Q: The target is a nitroreductase from the Terrabacteria group: MSNLHERNDVDVTNRDTYDLENKAAFKKQMDMLNPPVIQEFRASDGKIGGQFTGHDILLLHTIGAKSQQPRINPVGYVPYGDAILIIASKGGAPTNPDWYYNILAHPEVELEVGTERFKAHARITEGEERDRLFAIFTNKEPGMGEYQTHTTRLLPVIVLTRI

The starting binder is this nanobody: EVQLLESGGGEVQPGGSLRLSCAASGFTFSDYFMHWYRQAPGKQREWVSTILSSGSTYYAESVKGRFTISRDNAKNTLYLQMSSLRAEDTAVYYCARFHYIIGFRPVWGQGTLVTVKP

Structure prediction before any mutation:
Amino acid sequence: MSNLHERNDVDVTNRDTYDLENKAAFKKQMDMLNPPVIQEFRASDGKIGGQFTGHDILLLHTIGAKSQQPRINPVGYVPYGDAILIIASKGGAPTNPDWYYNILAHPEVELEVGTERFKAHARITEGEERDRLFAIFTNKEPGMGEYQTHTTRLLPVIVLTRI
Amino acid sequence: EVQLLESGGGEVQPGGSLRLSCAASGFTFSDYFMHWYRQAPGKQREWVSTILSSGSTYYAESVKGRFTISRDNAKNTLYLQMSSLRAEDTAVYYCARFHYIIGFRPVWGQGTLVTVKP
């Protein structure tokens, strides 16, 4: 039985405005903002500078759940043994990013990490495991803990394993 | 203490011009993508324009050709030059620091009101 639940919360200031604004503007912004980040990722061997200095970023390749078109998203990650952790945070928005649904439909994905490009299997975690891995992620990336405070949605934690 | 403080709003006739400023503090301004948003009475906040740390600029279709976003990294200031203003441009204008990838939540200014009057 899946234990992934949205949190029950009744009064988050600016929640509806943030959600609506983020849905419409978010897709448009990502269509503008992701290509330059991808370009810098490749030009820097995966070590993007500027506002991303000190953060680990990978390129996540998915297949659009409805469109069946290839999608590429820069996503922050945390190494975890031989696996990689990512979080479907969407900046604390009340809805999941599109790539989360792409992973649900097509869990075999492709990753660019540093100069390497390889296939991986995406596993969505739940319950105690999700909470433990979320804590590991936020120990390295404390801002992710803040995102969780802005939404009733439990931010999904995904384990990526090379295949 | 990340802070954004907009200024330069006011009343203007249709076809007129205004320049908005956003003074930034508490972070390395030149590293960040910066944005203008606006919110008309009774409407949702909408994206207006974006400038990247590289200086590349992007605009909503409704303002393209009339608005120019710019930045002065030495002064930690973001600008929006508005021209050919129309009644539908009446709104509170907000600057924002925004990117969702890692540890970045949006930071908003308090807004500055632009009123285009007949």

A: Every structure and outcome here is predicted, and none comes from measurement.

Q: Binder Y58 rests on target M32, and Y100 on target M30. What do Y58F and Y100I do?

A: Predicted binding is essentially unchanged, so the starting design remains the current lead. F58 adds target P36 and I100 adds target F26 and G91, without evident benefit. Neither tyrosine hydroxyl seems essential.

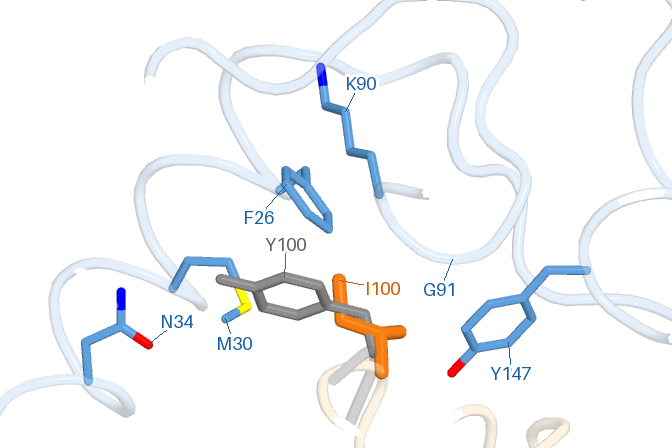
Y100I near target F26, M30 and G91, with the old side chain gray, the new one orange and target residues blue. In every panel, a dashed line is a polar contact in that particular model; the description keeps to bonds found in a majority of the models.

Q: What about F33H, H99L, R105V and P106L? F33 touches target L33, V37 and Q51, and H99 target F52. R105 meets target Y147 and forms a salt bridge with E146, while binder P106 has no steady partner.

A: Computed binding drops sharply, and no reliable pose emerges. Losing the salt bridge may contribute, but the four changes cannot be separated.

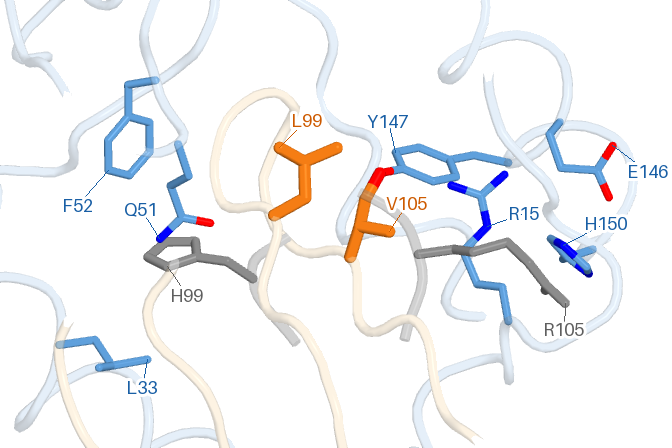
R105V and H99L with target F52, E146 and Y147.

Q: I102 lies against target H55. What if I102H accompanies R105N, at the salt-bridging position?

A: The pair is predicted to impair binding. The binder shifts, with H102 only grazing target S89, G91, M144 and Y147, and N105 brushing that same tyrosine. Both seem to trade firm contacts for loose ones.

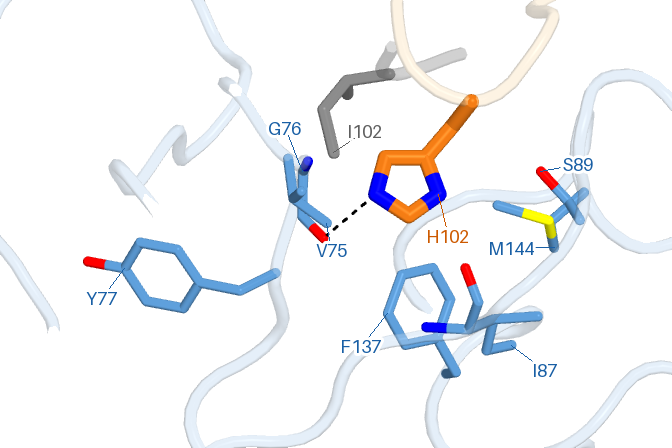
I102H near target S89 and M144, with the old binder laid onto the new pose.

Q: And Y100F with I102T, where the old residues touch target M30 and H55?

A: Predicted binding is reduced. In a shifted pose, F100 adds target L33, while T102 keeps target H55 and gains a backbone hydrogen bond to Y147. These contacts do not explain the decline.

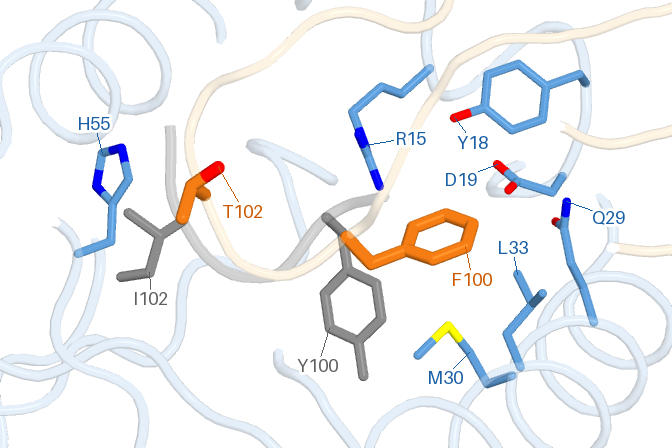
Y100F and I102T with target M30, L33 and H55.

Q: Binder L52 sits on target P36, and F98 on target Q29. How do L52D and F98E fare?

A: They are computed to be strongly unfavorable, leaving the pose uncertain. Both put charge where hydrophobic side chains meet the target, so the cost of shedding water is a plausible cause.

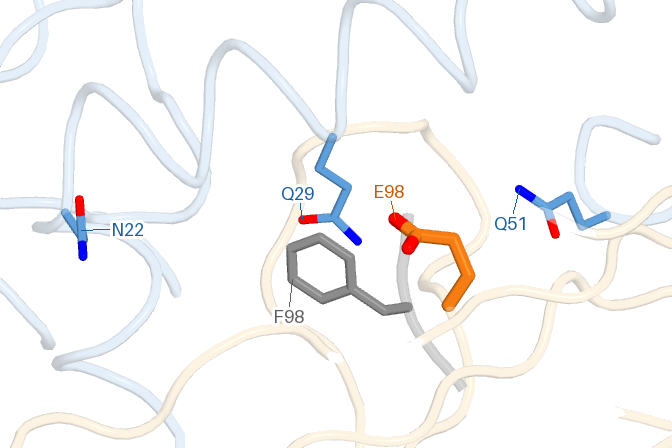
F98E with target N22, Q29 and Q51.

Q: Take H35D, Y58F, I101V and R105G. H35 skims target Q29 and L33, Y58 meets target M32, I101 target F52, P74 and V75, and R105 target E146 and Y147. What follows?

A: Computed binding goes down. The binder moves, D35 hydrogen-bonds to target Q29, and V101 trades target P74 and V75 for I57. G105 makes a backbone hydrogen bond to target Y147. The lost packing and salt bridge may outweigh the gains.

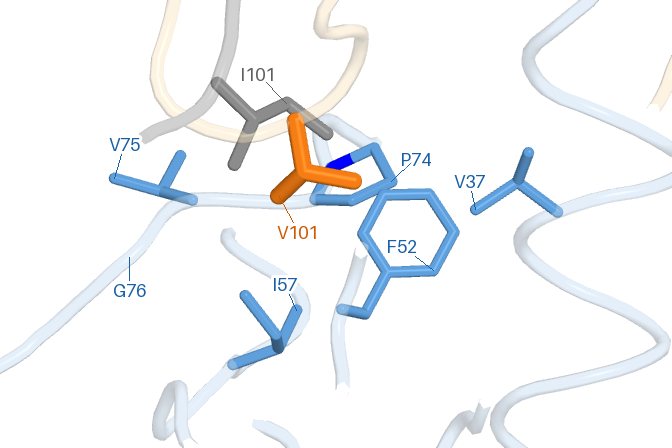
I101V with target F52, I57, P74 and V75.

Q: What do Y100T and I102W do at the contacts with target M30 and H55?

A: They are predicted to impair binding. T100 meets target L33, and W102 spreads over target H55, G76, F137, E141 and M144. However, the pose shifts and binder R105 loses its salt bridge, possibly the price of fitting so large a ring.

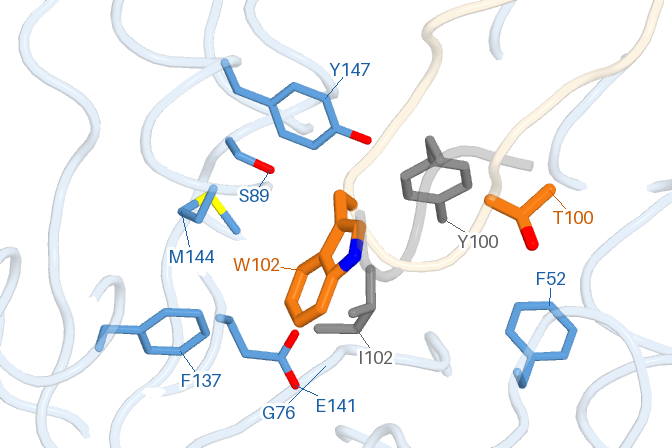
I102W and Y100T with target G76, F137, E141 and M144.

Q: How about D31T, Y32L, Y100N and G103S? D31 touches target G50 and Q51, Y32 target Q51, and Y100 target M30. G103 grazes target G143, M144 and Y147.

A: Predicted binding is greatly reduced, with no dependable pose. The loop may need glycine's small size or flexibility at 103, though that change is not isolated.

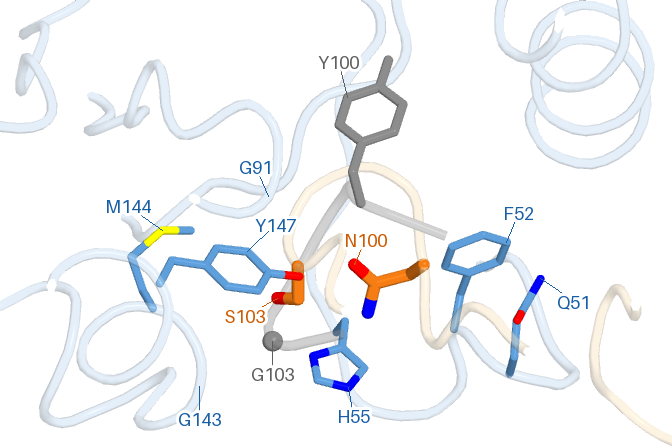
Y100N and G103S laid onto the earlier design's pose, near target G143, M144 and Y147.

Q: Y100 contacts target M30, and I101 target F52, P74 and V75. What comes of Y100W and I101Y?

A: Computed binding falls. The binder repositions, W100 adds target L33, and Y101 hydrogen-bonds to target N34 but loses V75. This hydrophobic patch may suit isoleucine's shape better.

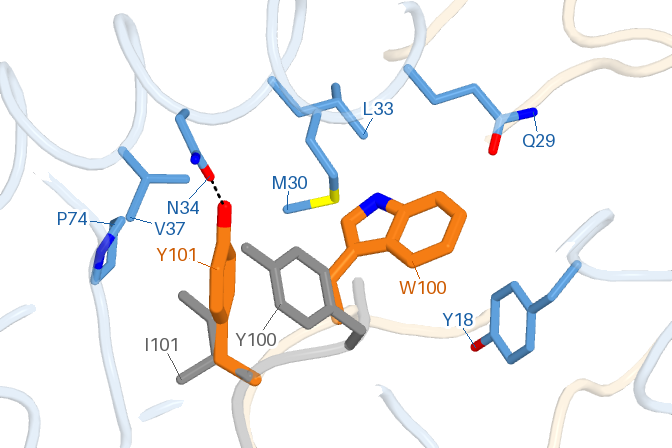
I101Y and Y100W with target M30, L33, N34 and P74.

Q: And Y32T, Y58E, Y100L and I102R, at residues touching target Q51, M32, M30 and H55, respectively?

A: This variant is computed to be highly unfavorable and cannot be placed reliably. Two new charges at packing positions could be responsible.

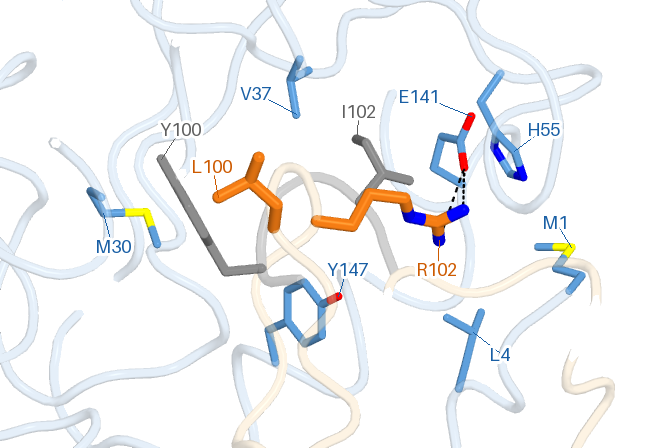
I102R and Y100L with target M30, H55 and E141.

Q: F104 rests on target Q51 and F52, with a backbone hydrogen bond to Y147. What if F104N joins H35N, I102T and R105K, at residues beside target Q29, H55 and E146?

A: Predicted binding is reduced. The pose shifts, N35, N104 and K105 have no steady partners, and T102 scarcely reaches target Y147. Lost hydrophobic packing probably contributes, and lysine's charge does not preserve the salt bridge here.

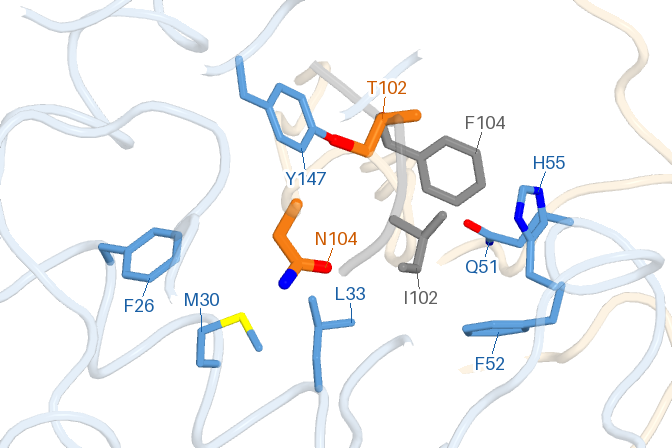
I102T and F104N with target Q51, F52, H55 and Y147.

Q: F33 lies on target L33, V37 and Q51, and G103 skims target G143, M144 and Y147. What about F33S with G103D?

A: Computed binding goes down steeply, without a trustworthy pose. A second large loss involving binder G103 suggests that glycine matters, although F33S may share the blame.

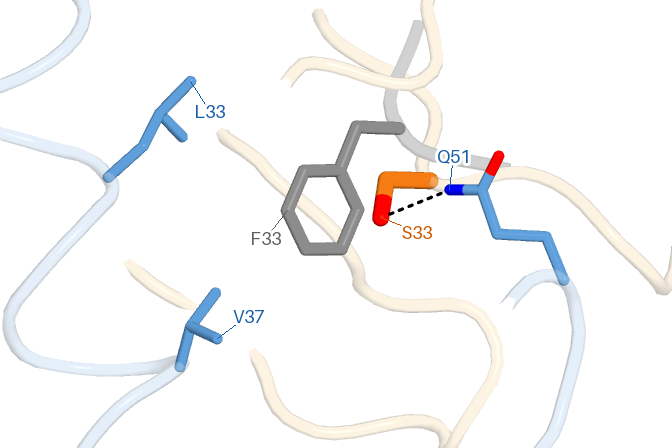
F33S with target L33, V37 and Q51.

Q: What of Y32D, F33S, Y100N and I102L? Y32 and F33 share target Q51, while Y100 and I102 meet target M30 and H55.

A: Together they are predicted to impair binding severely. No pose is clear enough to show why, though removing three aromatic rings without adding any may cost too much packing.

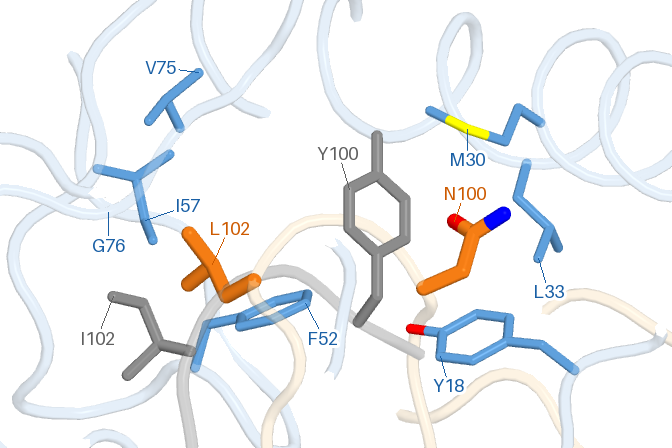
I102L and Y100N with target M30, F52 and I57.

Q: H99 and F104 both lean on target F52, and F104 also meets target Q51 and Y147. How do H99S and F104L fare?

A: Predicted binding is improved, and this variant becomes the current lead. S99 and L104 each make a backbone hydrogen bond to target Y147. Binder F33 gains one to target Q51 and reaches F52. The smaller side chains may let neighboring residues settle closer.

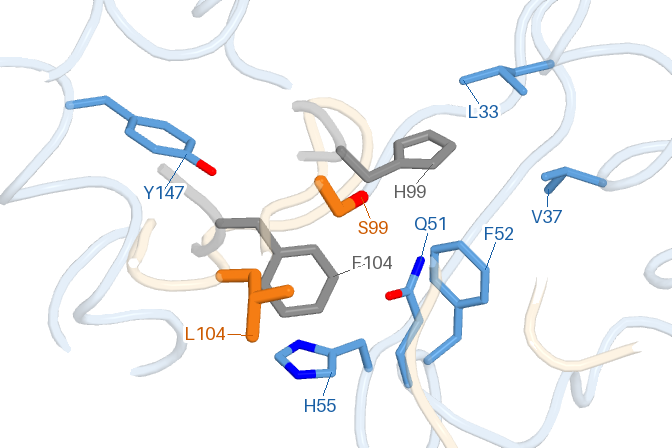
H99S and F104L with target Q51, F52 and Y147.

Q: In this lead, Y32 touches target Q51, and I102 target F52, H55 and I57, with a backbone hydrogen bond to Y147. What do Y32I and I102V do?

A: They are computed to be unfavorable. Both keep their packing partners, but V102 lacks the hydrogen bond. That loss, or the smaller side-chain surfaces, may explain it.

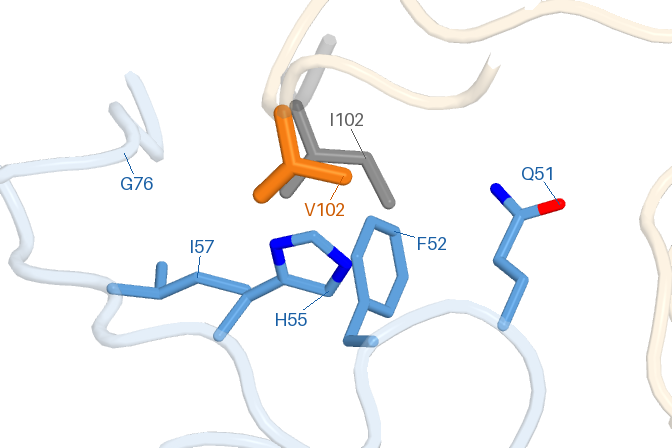
I102V with target F52, H55 and I57.

Q: And D31L with I101L? D31 touches target G50 and bonds to Q51's backbone. I101 now contacts target V37, F52, I57, P74 and V75 and bonds to G76's backbone.

A: Computed binding goes down. L31 preserves its contacts, but L101 retains only target F52 and P74. Leucine's different branching probably fits this patch less well.

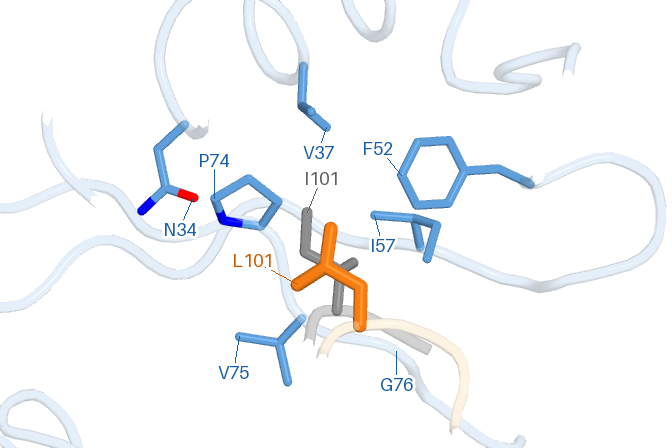
I101L with target V37, F52, I57, P74 and V75.

Q: What about F33D, Y100N, I102F and L104F? F33 meets target V37, Q51 and F52, and Y100 target L20, F26, M30 and G91. I102 lies on target F52, H55 and I57, and L104 has a backbone hydrogen bond to target Y147.

A: Computed binding goes up, making this the current lead. In a shifted pose, D33 touches target L33, and N100 hydrogen-bonds to target N34 and L33's backbone. F102 adds target G76 and E141, while F104 covers target L20, F26, M30, K90 and G91. It appears to take over binder Y100's patch, freeing position 100 for polar bonds, but no single change can be credited.

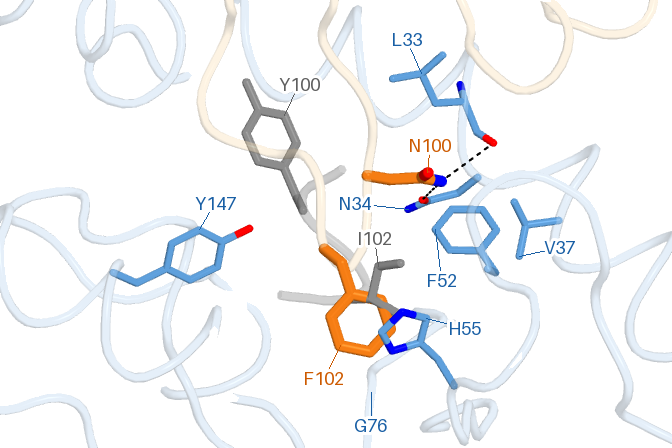
I102F and Y100N with target L33, N34, F52 and H55.

Q: Which design is best overall?

A: This lead, with predicted binding greatly improved over the start. It carries F33D, H99S, Y100N and I102F, with F104 restored: EVQLLESGGGEVQPGGSLRLSCAASGFTFSDYDMHWYRQAPGKQREWVSTILSSGSTYYAESVKGRFTISRDNAKNTLYLQMSSLRAEDTAVYYCARFSNIFGFRPVWGQGTLVTVKP

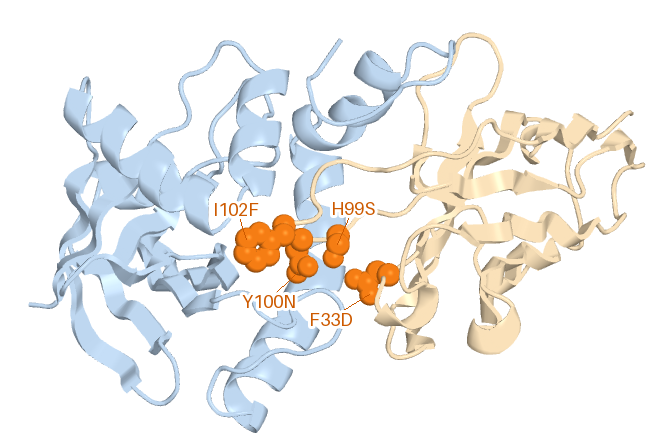
The final complex, with the target pale blue, the binder pale orange and side chains differing from the start as orange spheres.

Q: What does this target want from a binder?

A: The predictions favor hydrophobic packing by the CDR3 loop: isoleucine at 101 against target F52, I57, P74 and V75, and phenylalanines at 98, 102 and 104 against target M30, H55 and F26, respectively. Small polar residues complement them, with S99 hydrogen-bonding to target Q51 and N100 to target N34. R105 ends up bonding to target G91 and H150, while framework Y37 and W47 hold target Q29 and M32.

They argue against charges at binder 52 and 98 together, reshaping I101, small or polar residues at 102, and replacing Y32, G103 or R105. Each change comes with others, so context matters: Y100N appears in two severe predicted losses and also in the best design.